The target is a bacterial VOC family protein: MDPRPALAIGHVSLRVSDVARAAAFYEALGLRPVMKSPGLAICELRGGTHLMLFRARGTPRKGPVRSFDFMVDDVEAFRAQLAAAGLAPADLRDDARGGHRYFEVTDPDGHALTVFSSHTSGRPV

The starting binder is a nanobody, numbered sequentially along its chain: DVQLQESGGGLVQAGGSLRLSCAASGSQVERLIVGWWRQAPGKEREFVARILGTEFTFLADSVKGRFTISIDSAENTLALQMNRLKPEDTAVYYCFAFQFRGYWGQGTQVTVSS

Here is the predicted structure of the unmutated complex.
């Protein structure tokens, strides 16, 4: 029997300039909206982690998000879907040291999100 | 699943205008990335325009200033207003939506005669 660890990441967050616009972007990526308000949206990831989208007081910082990343079961197929949607995802790259393939996609505020190939060996979480 | 149905294609003289419409079902268009691609005879399908929500738009350089993309939340439709049409705009135009995965309409023919 393979016991599931007791801890999970509960929340990750971003500062965004327009909460409704950001929520729509992440919903289009496949996150499940669970709450929206003028100052905060909450979107659920697979496994129950919440992405908190807080309205920024100033201009949100552009560039790579370093505090969290995404994974998907089929990174090549997912990248192709985003390209077809006109989101201009970056080229797929190999991480030889970690054994992953990955790409970046940028949200409406300029946050660069990294999407990795799955770590789960196909297991559901 | 999202289902998409295009309408409004047809034959038009160069310099004329057409308005394409795409009816969506299965989700609200303002919660999707929606847009248009086109395919001319013998060519690969190419991006035309997309919109996220009501205001976050992006158009291909070849149509900037001539085409406008919009959504109608009440009718759950998206539209492509095409002005100053050229023979080079002749193509089958496909409605496209993205939510987790991509969805395509069946296409509508636009023919621009010189």
């Amino acid at each position: 029997m393979d016991p599931r660890p007791a801890l999970a990441i509960g929340h990750v967050s971003l500062r965004v300039s327009d909460v409704a616009r950001a929520a729509a972007f992440y919903e289009a990526l496949g996150l499940r909206p669970v709450m929206k308000s003028p100052g905060l949206a909450i979107c659920e990831l697979r496994g129950g982690t919440h992405l908190m989208l807080f309205r920024a007081r100033g201009t949100p910082r552009k560039g790579p998000v370093r505090s969290f990343d995404f994974m998907v079961d089929d990174v090549e197929a997912f990248r192709a879907q985003l390209a077809a949607a006109g989101l201009a995802p970056a080229d797929l790259r190999d991480d030889a040291r970690g054994g992953h393939r990955y790409f970046e996609v940028t949200d409406p505020d300029g946050h660069a999100l990294t999407v990795f190939s799955s770590h789960t060996s196909g297991r559901p979480v | 699943d999202v289902q998409l149905q295009e309408s409004g294609g047809g034959l038009v003289q160069a310099g004329g205008s057409l308005r394409l419409s795409c009816a969506a079902s299965g989700s609200q268009v303002e919660r999707l990335i929606v847009g248009w691609w086109r395919q001319a005879p013998g060519k690969e399908r190419e991006f035309v325009a997309r919109i996220l929500g009501t205001e976050f738009t992006f158009l291909a350089d070849s149509v900037k200033g001539r085409f406008t993309i919009s959504i109608d939340s009440a009718e759950n439709t998206l539209a492509l207003q095409m002005n100053r049409l050229k023979p080079e705009d002749t193509a089958v135009y496909y409605c496209f939506a993205f939510q987790f995965r991509g969805y395509w309409g069946q296409g509508t023919q636009v023919t621009v005669s010189s």

Every structure and outcome here comes from computational prediction, with no lab measurement behind it.

## Position 100

After F100G, how well does this binder bind? Better than before, the prediction says. This CDR3 residue stops packing on the target's G30 but keeps its backbone hydrogen bond to target A28, which needs no side chain. Binder R50 also gains a hydrogen bond to the backbone of target G86. Losing the ring may let the binder settle more comfortably, and this mutant becomes the working design.

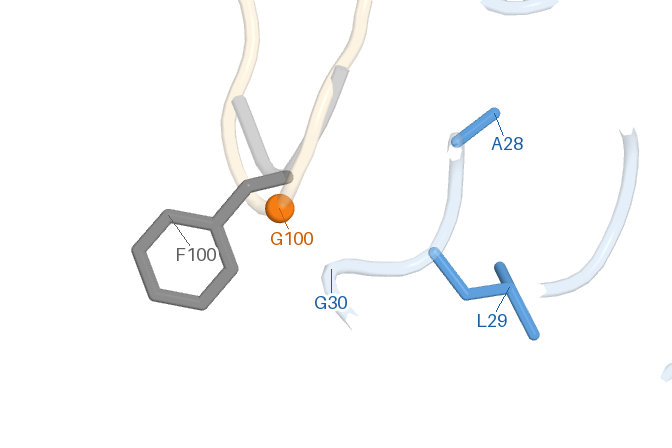
F100G near target A28, L29 and G30, with the old side chain gray, the new one orange and target residues blue. In every panel, a dashed line is a polar contact in that particular model; a bond that most other predictions lack is treated as absent in the text.

## Positions 31 and 50

With R31Y/R50G, does the binder bind more or less avidly? Far less avidly, by prediction, and it has no reliable placement. R31 in CDR1 had rested against target E27, while R50 in CDR2 had packed and hydrogen-bonded at target G86. Either loss could be responsible, and neither mutation is kept.

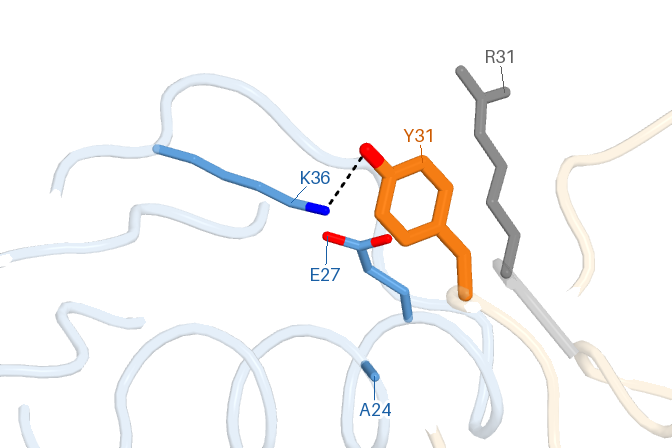
R31Y with target A24, E27 and K36.

## Positions 52 and 53

What's the predicted effect of L52D/G53S on binding? Strongly negative, with no convincing complex, so the pair is dropped. In CDR2, L52 had packed against A24 and F25 on a target helix, while G53 had no consistent contact. A charge on that greasy patch is probably costly, though the serine may contribute too.

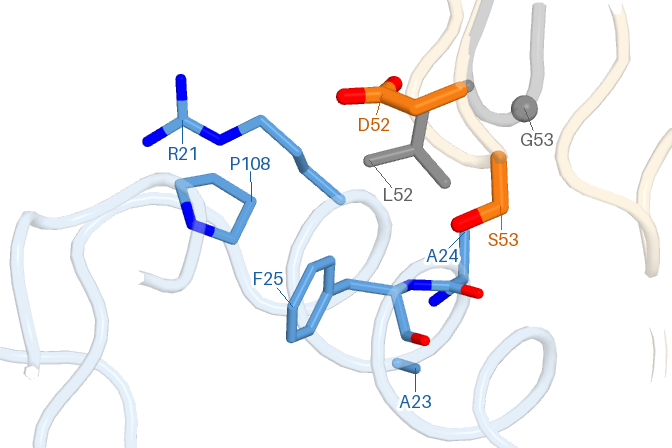
L52D/G53S overlaid on the earlier pose, beside target R21, A24 and F25.

## Isoleucine at 50

How well does the binder bind after R50I? Far less well, the prediction suggests, and its position becomes uncertain. Isoleucine's side chain cannot hydrogen-bond to target G86 as arginine's does, a plausible reason. R50 stays.

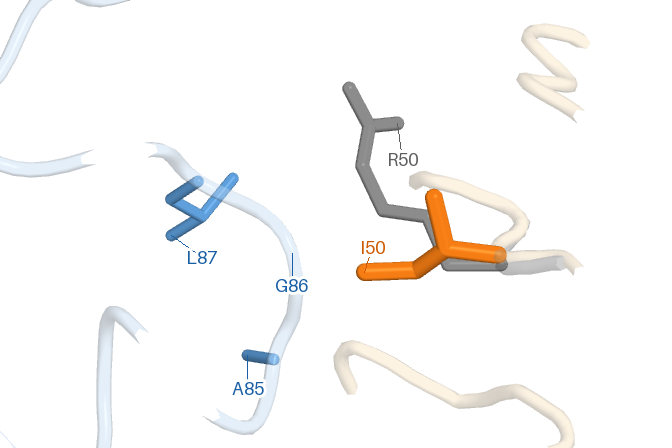
R50I overlaid on the earlier pose, near target A85, G86 and L87.

## Position 31

Does R31K make binding more or less avid? Apparently neither, as predicted binding looks unchanged. Lysine, also long and positive, lies against the target's acidic E27 just as arginine does. The working design keeps R31.

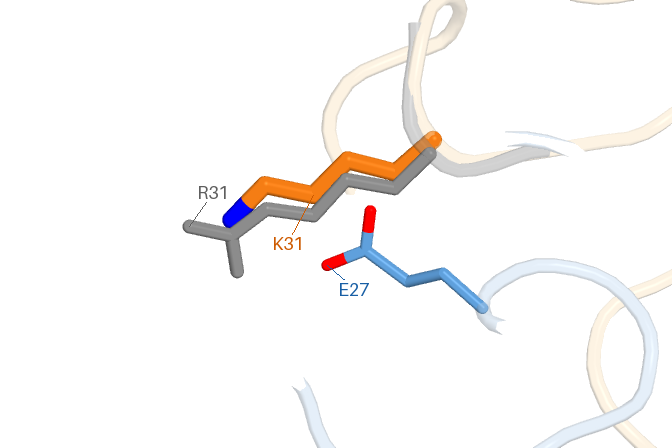
R31K beside target E27.

## Positions 30 and 101

What effect is E30D/R101Q expected to have? A negative one, so it is set aside. Binder position 30 in CDR1 loses a faint touch on target A24, while 101 in CDR3 only grazes target Q81 either way. Binder I33 also stops packing on target A85. These small shifts don't clearly explain the decline.

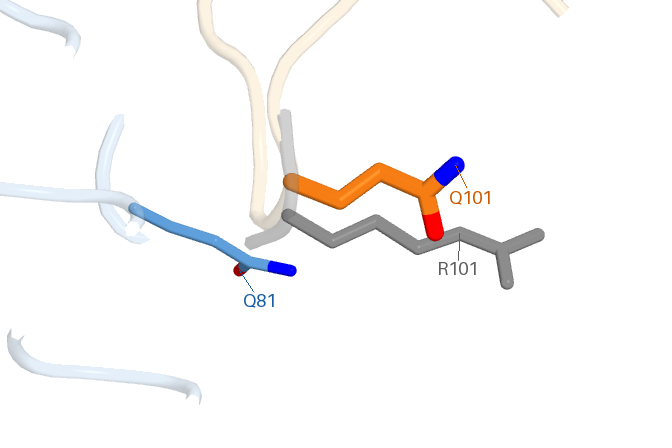
R101Q beside target Q81.

## Position 96

After F96W, how well is the binder expected to bind? Much less well, with no dependable binding arrangement. F96 in CDR3 had packed against the target's helical A84 and A85, where the larger tryptophan may simply not fit. F96 stays.

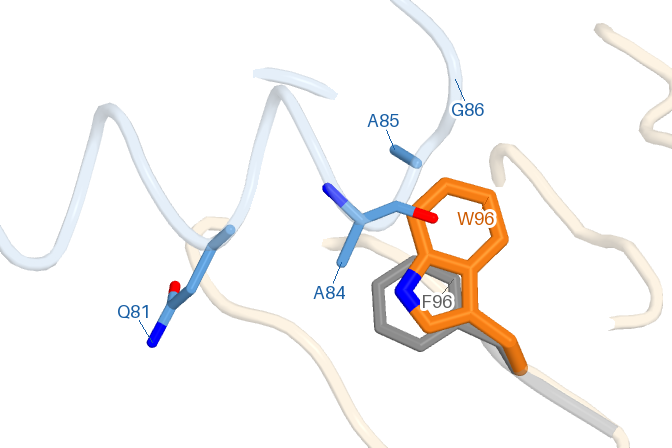
F96W overlaid on the earlier pose, near target Q81, A84 and A85.

## Asparagine at 50

Is binding more or less avid with R50N? Far less avid in the prediction, which cannot place the binder with confidence. Asparagine can donate hydrogen bonds, but it is uncharged and probably too short to reach target G86. It is discarded.

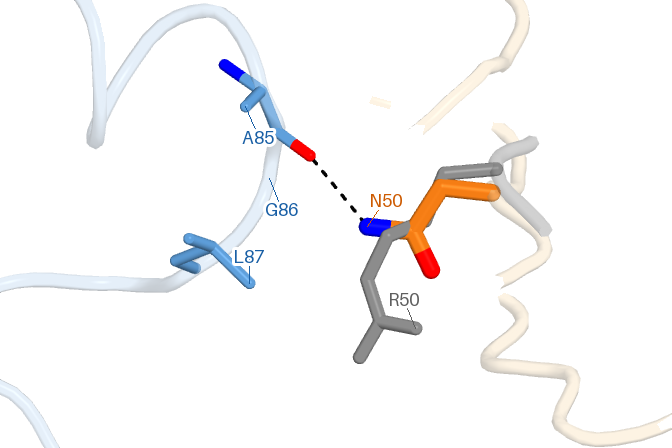
R50N with target A85, G86 and L87.

## Position 102

What's the predicted effect of G102I? Positive. This CDR3 position keeps its backbone hydrogen bond to target Q81 and gains a side chain that packs on Q81 and A84. The added packing seems to outweigh some costs: binder I33 and F96 lose touch with target A85 and A84 respectively, and binder R31 nears the like-charged target K36. G102I joins the working design.

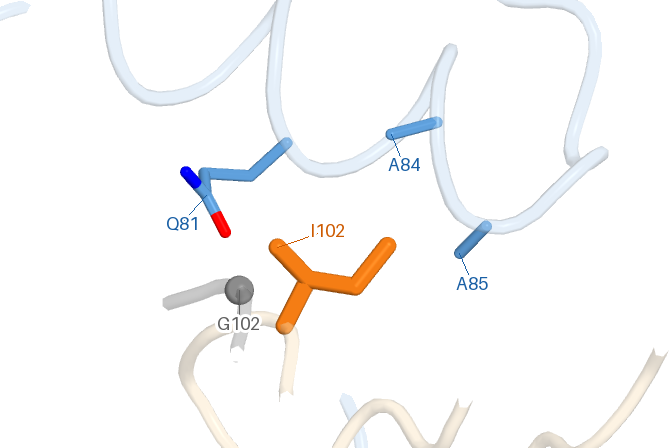
G102I against target Q81, A84 and A85.

## Valine at 56

How well does the F56V mutant bind? Less well than the working design, by prediction. The phenylalanine in CDR2 packs on P108 in a target loop, whereas valine, seemingly too short, makes no lasting contact. F56 stays.

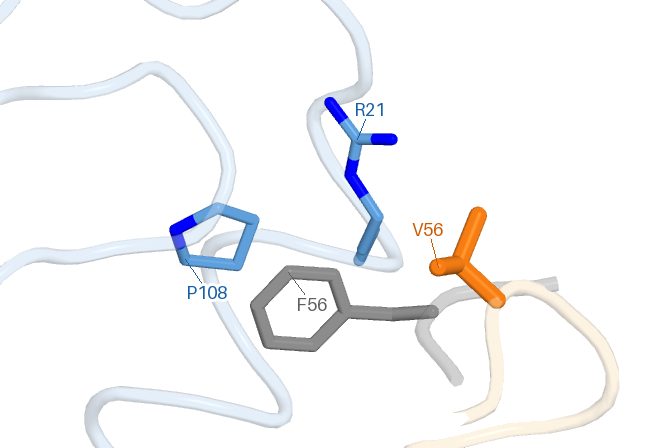
F56V near target R21 and P108.

## Position 58

After F58R, does the binder bind more or less avidly? More avidly, the prediction suggests. The CDR2 phenylalanine only brushed target G86, but arginine hydrogen-bonds to its backbone, as binder R50 does. Exposed loop backbone probably suits a long hydrogen-bond donor better than a ring. The working design takes on F58R.

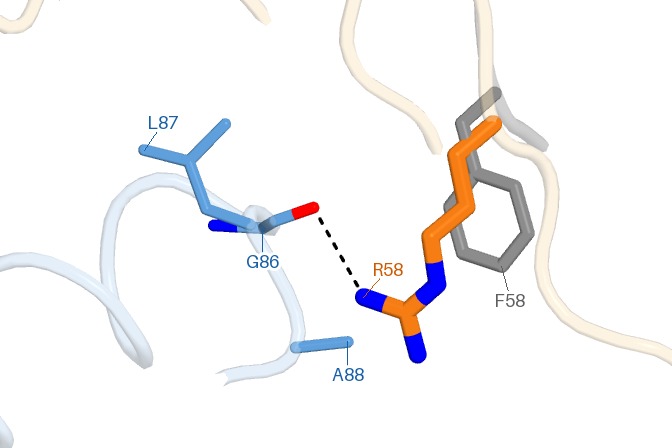
F58R beside target G86, L87 and A88.

## Glutamine at 50

What's the computed effect of R50Q? Negative. Glutamine still packs on target G86 but misses the hydrogen bond, and binder I102 loses its own bond to target Q81. New packing by binder I33 on target F25 and binder R58 on target A88 apparently cannot compensate, so R50 remains.

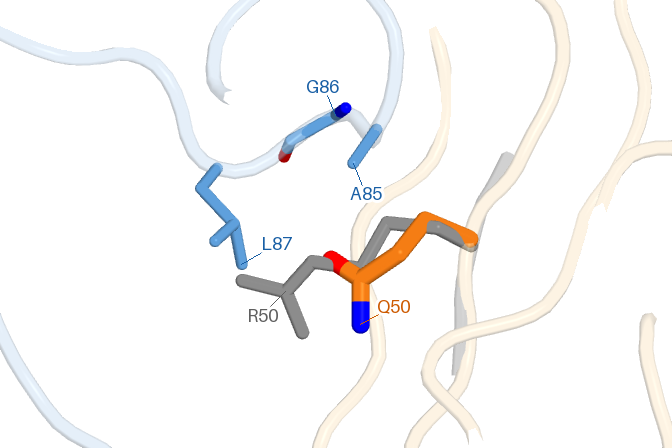
R50Q with target A85, G86 and L87.

## Positions 55 and 98

After E55D/F98L, how well does this binder bind? Probably better, going by the prediction. In CDR2, D55 forms a salt bridge with target R21, where glutamate had no stable partner. In CDR3, leucine keeps phenylalanine's contacts with target A28 and A85 but gives up L29, Q81 and L82.

Elsewhere, binder I33 now packs on target F25, binder I102 reaches target A85, and binder G100 makes a backbone hydrogen bond to target Q81. The salt bridge, a snugger fit around the smaller leucine, or both could explain the gain. The two mutations enter the working design together.

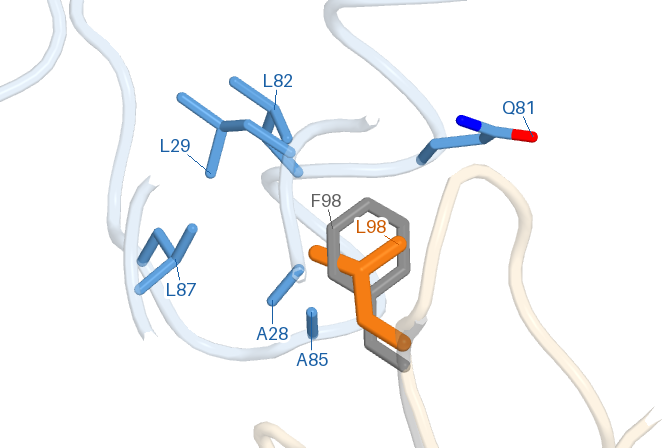
F98L among target A28, L29, Q81, L82 and A85.

## Position 28

Does Q28S make the binder more or less avid? Neither, it seems, with predicted binding about the same. Neither side chain at this CDR1 position holds a contact with the target, and the working design keeps its glutamine.

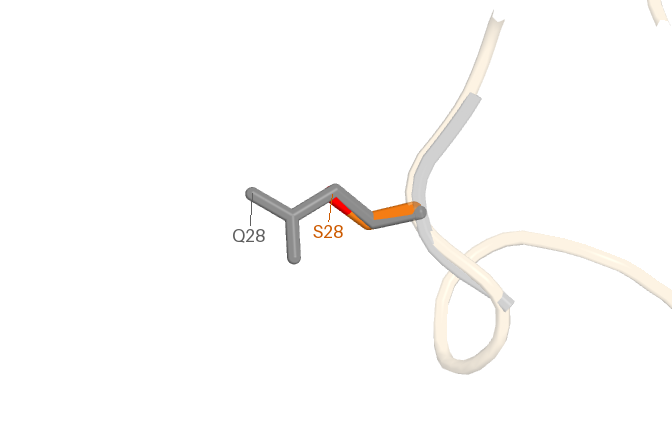
Q28S, with no target residue close enough to draw.

## Tryptophan at 56

What effect is predicted for F56W? A neutral one. By now F56 packs on target F25, L87 and P108, and tryptophan keeps all three while adding D107. Either ring appears to cover this patch adequately, and F56 is retained.

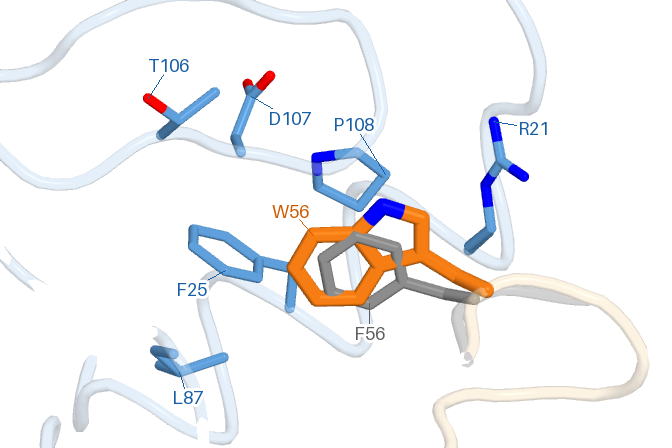
F56W near target F25, L87, D107 and P108.

## Tyrosine at 50

How well does the binder bind after R50Y? Far less well, according to the prediction. Tyrosine packs on target G86 and L87 but lacks arginine's hydrogen bond. Binder D55 also loses its salt bridge to target R21, and binder F56 leaves target F25 and L87 for R21. The ring may be pushing CDR2 out of place, and it is not adopted.

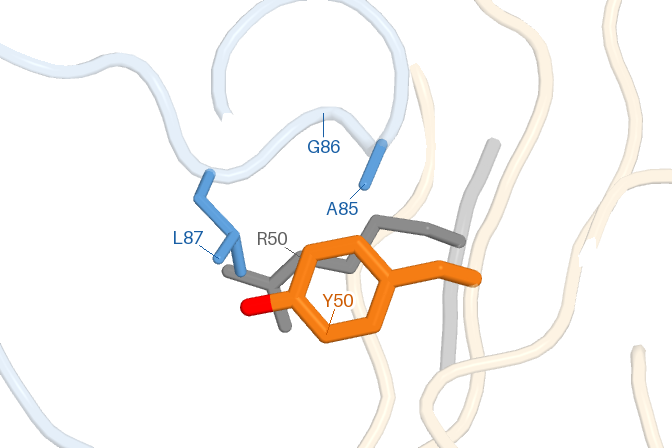
R50Y with target A85, G86 and L87.

## Tyrosine at 52

With L52Y, is binding more or less avid? Less avid, by prediction. Tyrosine keeps leucine's contact with target F25 but trades A24 for R21 and P108. Again binder D55 loses its salt bridge, and binder F56 shifts from target F25 and L87 to R21, suggesting that the larger residue crowds its neighbors. L52 stays.

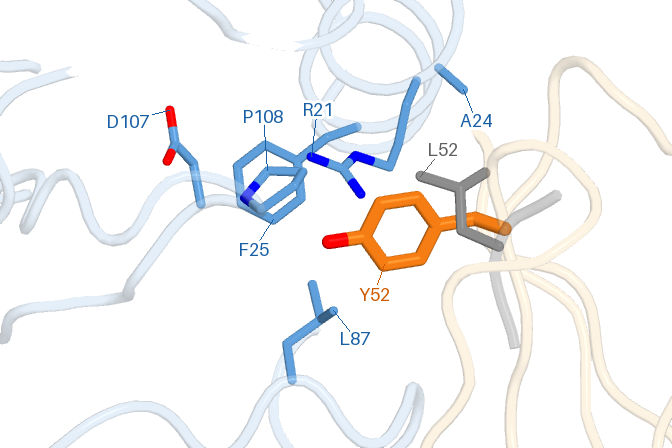
L52Y among target R21, A24, F25 and P108.

## What this target wants

The best design carries E55D/F58R/F98L/F100G/G102I. It has a confidently modelled interface and is predicted to bind far better than the starting nanobody: DVQLQESGGGLVQAGGSLRLSCAASGSQVERLIVGWWRQAPGKEREFVARILGTDFTRLADSVKGRFTISIDSAENTLALQMNRLKPEDTAVYYCFALQGRIYWGQGTQVTVSS

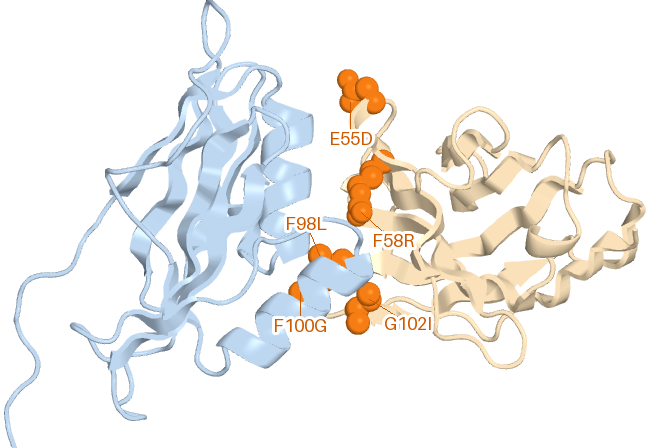
The final complex, with the target pale blue, the binder pale orange and the side chains changed from the start as orange spheres.

The predictions favor well-fitted hydrophobic side chains against the target's two helices. Binder I33 and L52 cover the region around target A24, F25 and A28, while binder F96, L98 and I102 gather around target A85. Framework W37 and F47, never varied, meet target A84 and G86. Binder position 56 does best with an aromatic ring over target F25, L87 and P108, and glycine suits position 100, whose bonds come from its backbone.

Among polar contacts, the predictions favor arginines at binder positions 50 and 58, both bonding to the backbone of target G86. Every replacement tried at 50 fares worse. Arginine or lysine works at binder 31 opposite target E27, and aspartate at 55 pairs with target R21, though it was only tested together with F98L.

The changes to avoid, on these predictions, are replacing binder R50, enlarging F96 or L52, shrinking F56 to valine, and probably putting a charge at 52. Touching more of the target is not enough by itself, especially when a bigger side chain disturbs the contacts around it.